User: The target is the spore germination GerAC-like C-terminal domain-containing protein from Paenibacillus endophyticus.

Target sequence: MVIVGSKLNYRFSKDNKSPKVTIHLTIKGEILDSMGIHFPTQEQRMIKDRFEKDLEKEGMDLFQIFIKEGIDPLGIGDFVRSKTRKWEGKVWKLEYQTLNVRLIVKVNLTETGIRK

Starting minibinder: MSAKAELRSRGILLVPLFASNPDYARRFKKEIEKIEEFSDEEKRALRRGVERAERIIEARENQ

This is the structural model for those sequences.
Amino acid sequence: MVIVGSKLNYRFSKDNKSPKVTIHLTIKGEILDSMGIHFPTQEQRMIKDRFEKDLEKEGMDLFQIFIKEGIDPLGIGDFVRSKTRKWEGKVWKLEYQTLNVRLIVKVNLTETGIRK
Amino acid sequence: MSAKAELRSRGILLVPLFASNPDYARRFKKEIEKIEEFSDEEKRALRRGVERAERIIEARENQ
């Protein structure tokens, strides 16, 4: 599978004093080694599901490292600021240290280069 | 394959995370060097992942 693009969409909520950010990662993937006319749909789904689960697990581990190191390379703070009426940077710095982050991965697979 | 396989997986993960926005790729390249928890080997794997994401972005913009 070859990754040809991706998109991040963030959602922010503050349930009962705890901030939560849900990150929706949509990935465009292509199956290039499918030189036959048709790649079985069940196998495509299995590849997709496994990749989604692996990425969600590894991504969650990575986000915990980002929080521990106090860095924000995906701009979560900029997004939360855009959704917060009375945003205060000092409050956000503290909330980020304990931020509940959930990563949801969706992979859209296509067979390309097969139909010439 | 244990530690090296895990580092390679993180590099692959970075591709889709940073391929969504070139600003994220640039920001993370600066932040990688500040992460004391990562070994030099981990930093190299993460840099390769970010660079691959940048190539995906460039290919998309040239279409």
């Amino acid at each position: 599978m070859v990754i040809v693009g991706s998109k991040l969409n963030y959602r922010f909520s503050k349930d009962n004093k705890s901030p939560k950010v849900t990150i929706h990662l949509t990935i465009k993937g292509e199956i290039l080694d499918s030189m036959g006319i048709h790649f079985p749909t069940q196998e495509q789904r299995m590849i997709k599901d496994r990749f989604e689960k692996d990425l969600e697990k590894e991504g969650m581990d990575l986000f915990q490292i980002f929080i521990k190191e106090g860095i924000d390379p995906l701009g979560i703070g900029d997004f939360v600021r855009s959704k917060t009426r009375k945003w205060e940077g000092k409050v956000w710095k503290l909330e980020y240290q304990t931020l509940n982050v959930r990563l949801i991965v969706k992979v859209n697979l296509t067979e390309t280069g097969i139909r010439k | 394959m244990s530690a090296k396989a895990e580092l390679r997986s993180r590099g692959i993960l970075l591709v889709p995370l940073f391929a969504s926005n070139p600003d994220y790729a640039r920001r993370f390249k600066k932040e990688i060097e500040k992460i004391e928890e990562f070994s030099d080997e981990e930093k190299r794997a993460l840099r390769r992942g970010v660079e691959r994401a940048e190539r995906i972005i460039e290919a998309r913009e040239n279409q």

Expert: All structures and binding effects here are computed predictions, not experimental measurements.

User: The binder's Pro16, in helix 1, rests on the target's Ile3 and Ile27 and makes a backbone hydrogen bond to Ser6. How does the P16A variant bind by comparison?

Expert: It is predicted to bind about as well, so the starting design remains the baseline. Alanine keeps the hydrogen bond and touches the target's Leu25 and Ile27, suggesting that the proline ring is dispensable.

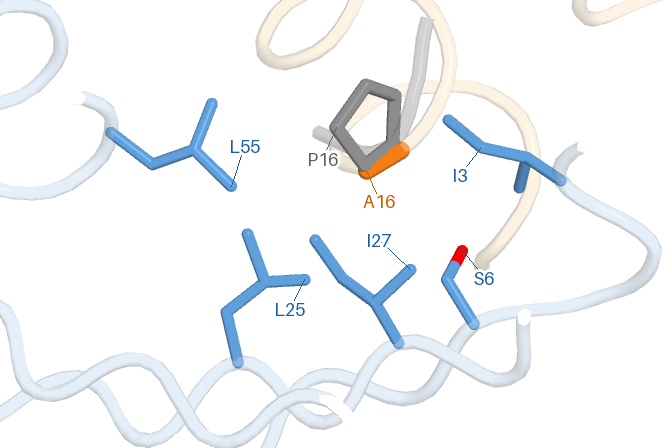
P16A near the target's Ile3, Ser6, Leu25 and Ile27, with the old side chain gray, the new one orange and target residues blue. Each close-up shows one of several predicted models, with close polar atoms joined by dashes; a bond that most other predictions lack is treated as absent in the text.

User: What would you expect from P16K, A19V, K34I and R60K together? Besides Pro16, these replace Ala19, Lys34 and Arg60, which graze the target's Ser6, Glu69 and Gly5–Ser6, respectively.

Expert: Expect weaker binding, likely. No reliable bound structure emerges. Lysine may be unwelcome in position 16's hydrophobic surroundings, but no mutation can be singled out.

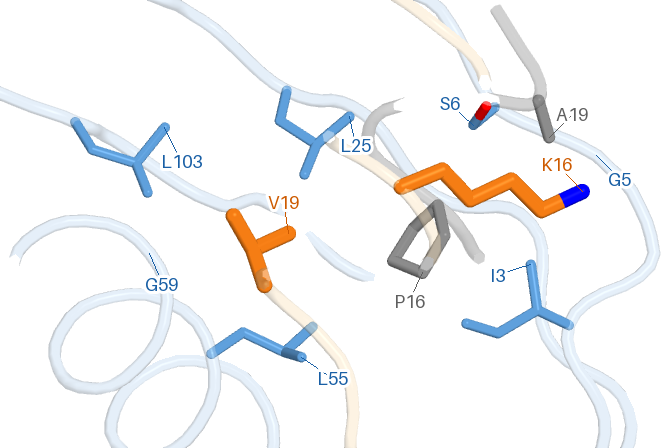
P16K and A19V, with target residues including Ile3, Ser6, Leu25 and Leu55.

User: Arg27, in binder helix 2, touches the target's Pro73, hydrogen-bonds to the Asp72 backbone and forms a salt bridge with Asp78. Is the R27F variant a stronger binder?

Expert: No, it's predicted to be weaker, and its placement is uncertain. Phenylalanine can make neither polar interaction, which may explain the loss.

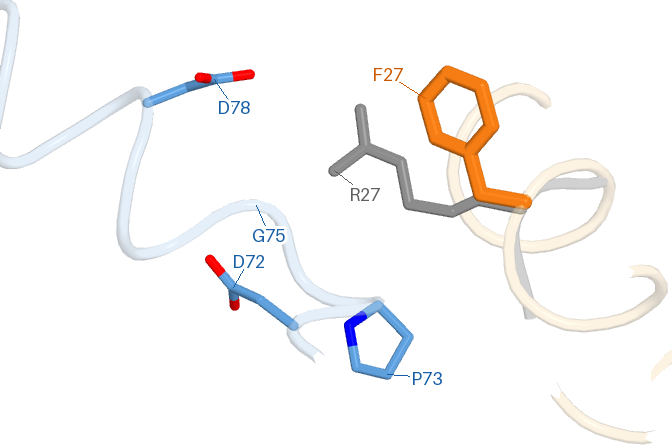
R27F beside the target's Asp72, Pro73 and Asp78.

User: The binder's loop residue Ser20 makes a backbone hydrogen bond to the target's Ser6 and lies against Lys7 and Leu8. Is S20E favorable or unfavorable?

Expert: Unfavorable in the prediction, with no dependable binding geometry. Putting a negative charge against this strand's backbone and Leu8 may be costly.

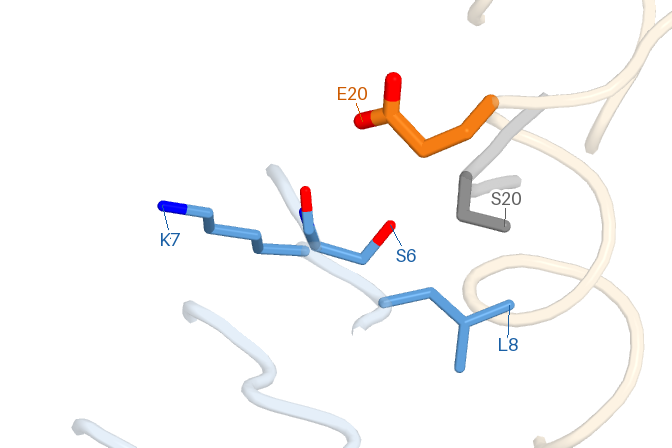
S20E beside the target's Ser6, Lys7 and Leu8.

User: Suppose E6R, S9I and Y24R were present along with P16A. The binder's Glu6 and Ser9, in helix 1, have no lasting contacts, while Tyr24, in helix 2, touches the target's Leu8 and Leu74. Would this be a poorer binder?

Expert: No, a better one by prediction, and it becomes the baseline. Arg6 reaches the target's Glu58, and Ile9 lies along its helix at Phe51, Asp54, Leu55 and Glu58. Ala16 sits as it does alone. Arg24 touches the target's Leu74 and Gly75 and hydrogen-bonds to the Leu74 backbone, while Arg27 loses its salt bridge. Isoleucine's added hydrophobic surface plausibly helps, though its share isn't isolated.

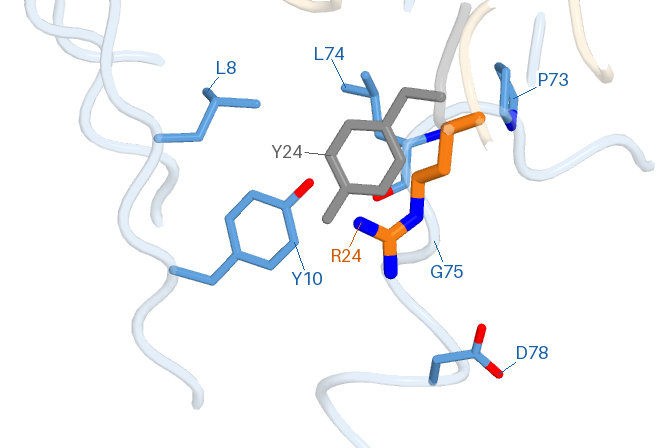
Y24R with the target's Leu8, Leu74, Gly75 and Asp78.

User: Ser20 now only brushes the target's Ser6 and Leu8. How does S20H compare with the baseline?

Expert: It is modelled to bind more tightly and is carried forward. Histidine lies against the target's Ser6 and hydrogen-bonds to its backbone, so a polar, largely uncharged ring may suit this strand better than glutamate. Elsewhere, Arg24 gains a salt bridge to the target's Asp78.

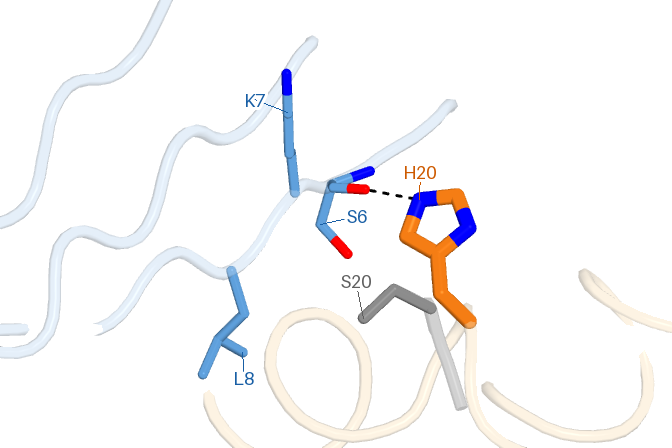
S20H alongside the target's Ser6, Lys7 and Leu8.

User: Arg24 has that bridge and leans on the target's Leu74. What would you expect from R24T?

Expert: Expect weaker binding, probably. Threonine still touches Leu74 but loses the bridge, suggesting that length or positive charge matters here.

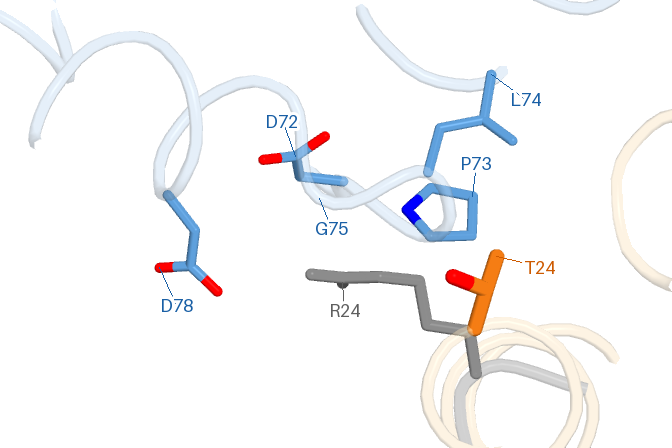
R24T near the target's Leu74 and Asp78.

User: Leu17, in binder helix 1, contacts the target's Leu8, Leu25 and Leu74, and loop residue Ile35 contacts its Glu69 and Ile71. The binder's Glu36 and Ile56 skim the target's Glu69 and Ile3, respectively. Is a design with L17Y, I35T, E36M and I56F stronger?

Expert: No, it's computed to be weaker. Tyr17 hydrogen-bonds to the target's Tyr10 and Leu74 backbone but leaves Leu25. Thr35 hydrogen-bonds to Glu69 but leaves Ile71. Met36 stays peripheral, Phe56 meets the target's Val4, and the binder's Phe18 loses contact with the target's Pro73 and Leu74. The new hydrogen bonds may not repay the lost hydrophobic packing.

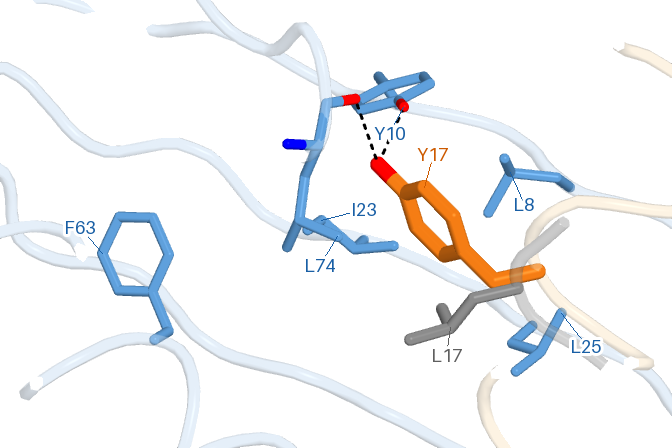
L17Y among the target's Leu8, Tyr10, Leu25 and Leu74.

User: Back at Arg24, which engages the target's Leu74 and Asp78, is R24S favorable or unfavorable?

Expert: Unfavorable, the prediction says. Serine merely grazes the target's Pro73. Like threonine, it is probably too short to stand in for arginine.

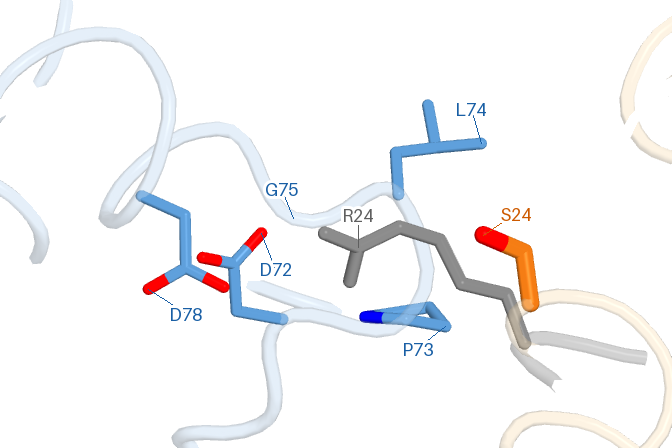
R24S near the target's Pro73, Leu74 and Asp78.

User: Glu31, in binder helix 2, rests on the target's Ile71. Would E31Q make a poorer binder?

Expert: No, it's predicted to make a better one, which becomes the baseline. Glutamine keeps the contact, and a neutral amide may sit more easily against isoleucine than a charge does. Arg24 loses its bridge to the target's Asp78, so that pairing appears nonessential.

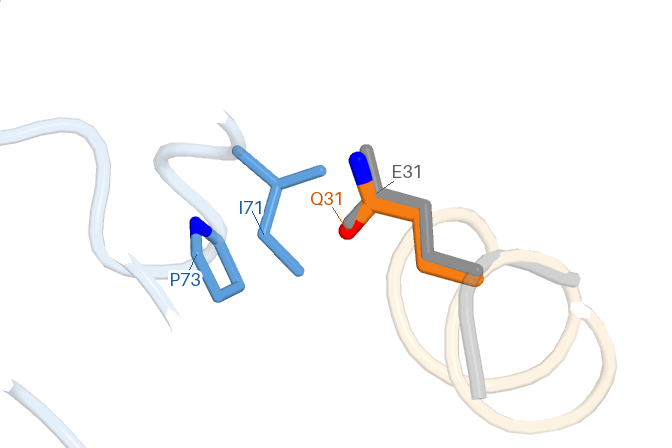
E31Q beside the target's Ile71 and Pro73.

User: Arg60, in binder helix 3, lightly touches the target's Val4, Gly5 and Ser6. How does the R60N variant bind?

Expert: More weakly than the baseline, as modelled. Asparagine brushes only Val4, and the binder's Arg6 comes near the target's similarly charged Lys57. These small shifts offer no clear explanation.

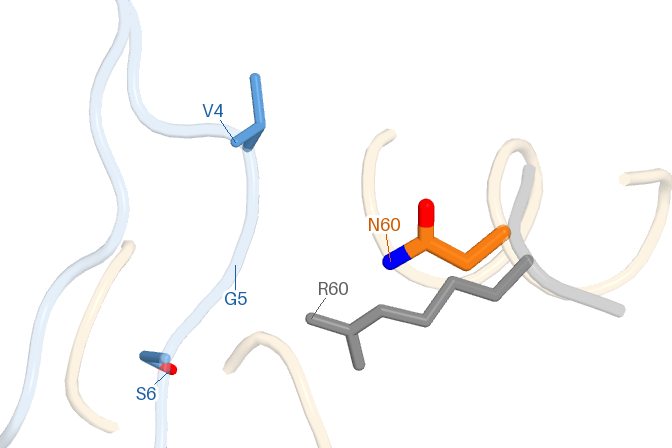
R60N near the target's Val4, Gly5 and Ser6.

User: What would you expect from R6E, I12T, F18Y and I35Y? Arg6 forms a salt bridge with the target's Glu58. Ile12 meets the target's Ile3 and Phe51, Phe18 its Pro73 and Leu74, and Ile35 its Glu69 and Ile71.

Expert: Expect much weaker binding. No trustworthy complex emerges, so the reasons are tentative: Glu6 could repel Glu58, while the other mutations bring hydroxyl groups into largely hydrophobic contacts.

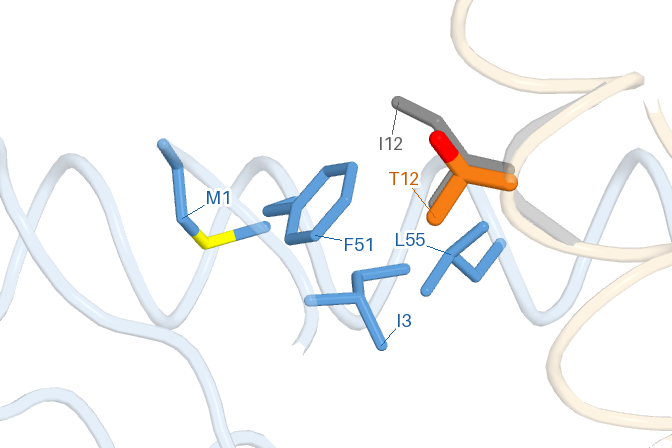
I12T with the target's Met1, Ile3, Phe51 and Leu55.

User: Gly11, in binder helix 1, has no persistent target contact. Is the G11Q variant stronger?

Expert: Yes, it's predicted to be far stronger, and it becomes the baseline. Glutamine has no persistent contact either, so the interface doesn't explain the gain. Replacing flexible glycine may stabilize the helix that carries many of the binding residues.

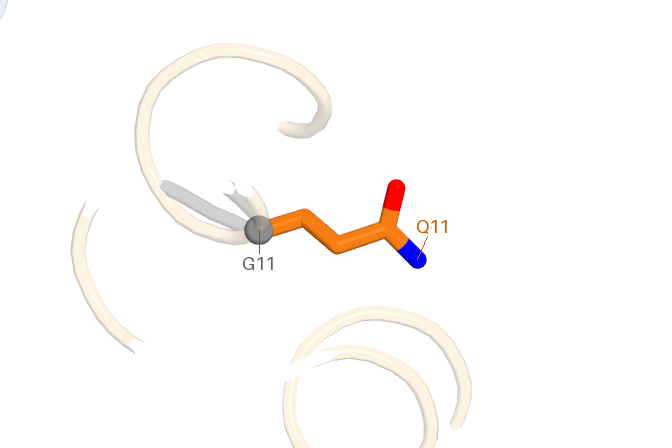
G11Q, with no target residue close enough to draw.

User: Lys34, in binder helix 2, just skims the target's Glu69. Is K34S favorable or unfavorable?

Expert: Neither; it looks neutral in the prediction, and the baseline keeps lysine. Serine also only skims Glu69, suggesting that this side chain contributes little.

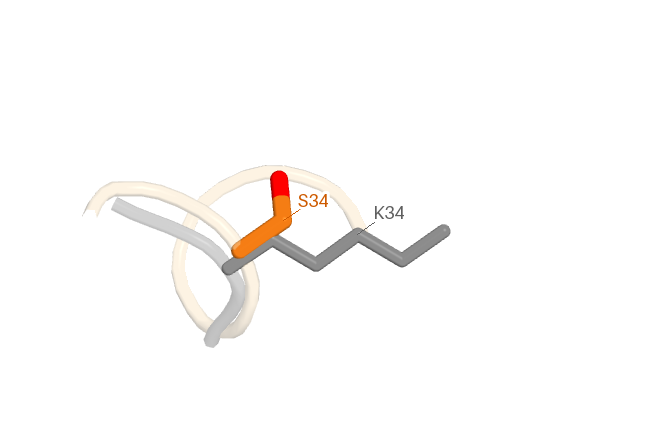
K34S, with no target residue near enough to show.

User: Arg60 has no stable target contact in this baseline. Suppose R60Y were present. Would the binder be poorer?

Expert: Yes, far poorer by prediction, even though tyrosine hydrogen-bonds to the target's Val4 backbone. The contacts don't account for this. Since asparagine also fares worse, arginine may help through its charge or its preference for helices.

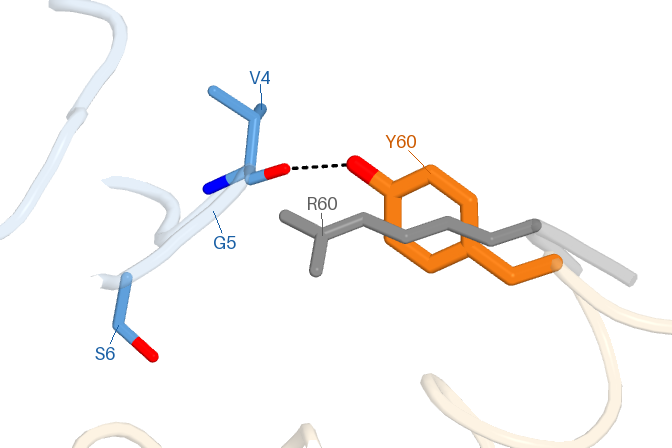
R60Y beside the target's Val4, Gly5 and Ser6.

User: Phe18, in binder helix 1, sits against the target's Pro73 and Leu74. How does F18L compare?

Expert: It is computed to bind more weakly than the baseline. Leucine hardly reaches either residue, so the larger, flat ring probably covers this loop better.

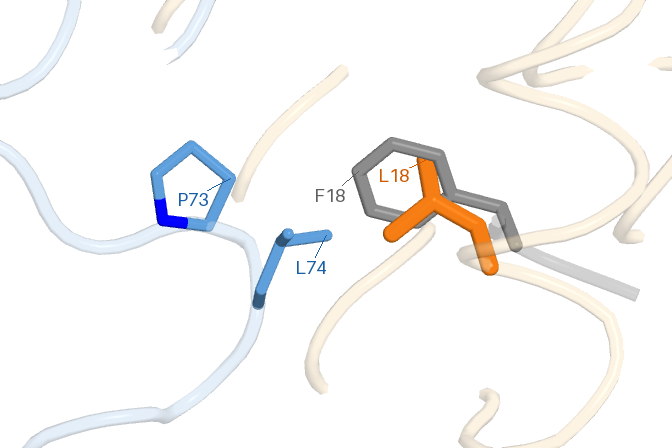
F18L beside the target's Pro73 and Leu74.

User: Ala3, early in binder helix 1, makes no consistent target contact. What would you expect from A3F?

Expert: Expect roughly unchanged binding, so alanine stays. Phenylalanine finds no steady partner either, presumably because this position lies outside the interface.

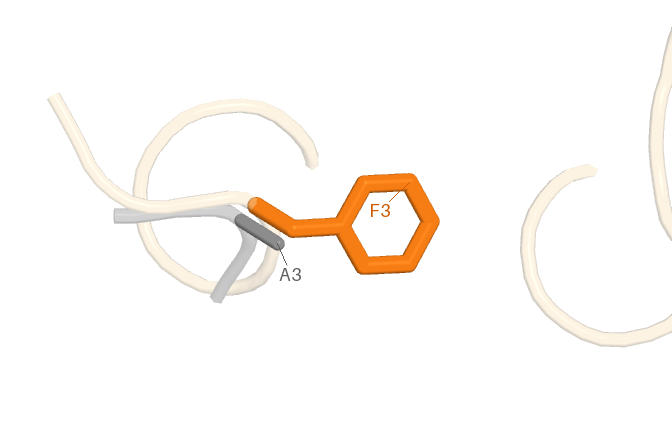
A3F, with no target residue within drawing range.

User: Is a design with R6A, V15L, R27Y and I35D stronger? Arg6 touches the target's Glu58, Val15 its Ile3, and Ile35 its Glu69 and Ile71, while the binder's Arg27 now lacks a regular partner.

Expert: No, it's predicted to be far weaker, without a reliable placement. Asp35 would put negative charge beside acidic Glu69 and hydrophobic Ile71, a plausible penalty, although the other mutations may contribute.

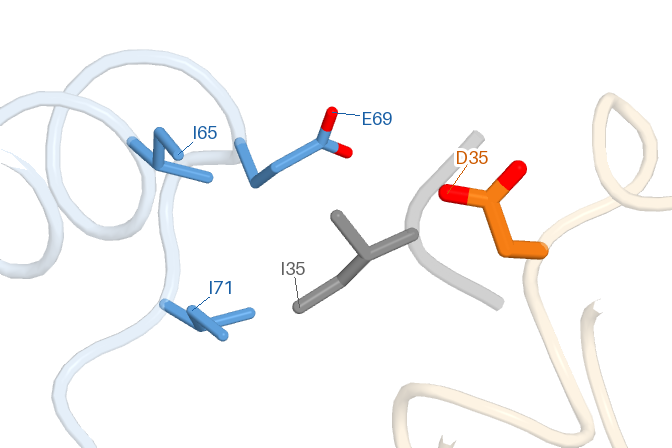
I35D, laid onto the earlier design's pose, with the target's Ile65, Glu69 and Ile71.

User: Which design is best overall?

Expert: The one carrying E6R, S9I, G11Q, P16A, S20H, Y24R and E31Q. It is predicted to bind far better than the start, with a confidently modelled interface.

Final sequence: MSAKARLRIRQILLVALFAHNPDRARRFKKQIEKIEEFSDEEKRALRRGVERAERIIEARENQ

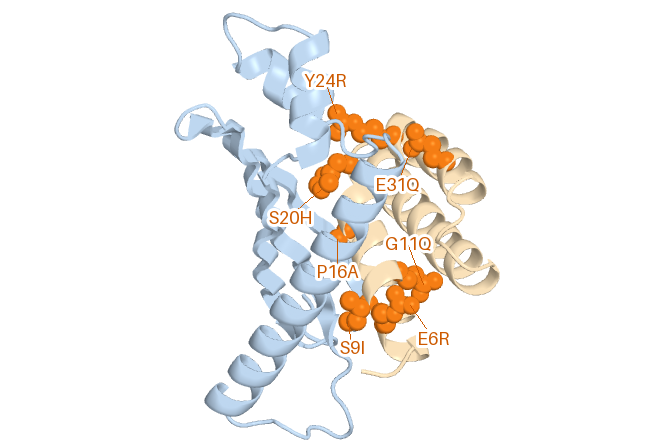
The whole final complex, with the target pale blue, the binder pale orange and side chains that differ from the start as orange spheres.

User: What does this target want from a binder?

Expert: The predictions favor a hydrophobic face on helix 1. There, the binder's Ile9, Ile12, Leu13, Val15, Ala16 and Leu17 cover the target's Ile3, Leu25, Ile27, Phe51 and Leu55, with Arg6 and Arg10 beside the target's acidic Glu58. Position 16 accepts alanine or proline, and position 18 prefers phenylalanine to leucine against the target's Pro73 and Leu74. Glutamine is strongly favored over glycine at 11, perhaps for helix stability.

Further along the binder, they favor histidine at 20 beside the target's strand, a long arginine at 24 reaching its Leu74, and neutral glutamine at 31 against its Ile71. The binder's Phe28, Ile35 and Phe38 extend the hydrophobic contact to the target's Phe66, Ile71 and Ile65, respectively.

They disfavor glutamate at 20, short polar side chains at 24, asparagine or tyrosine at 60 and, in the starting design, phenylalanine at 27. More polar replacements at 12, 16, 17, 18 and 35 also look risky, though that evidence comes only from combined mutations. An added hydrogen bond alone is no assurance of better predicted binding.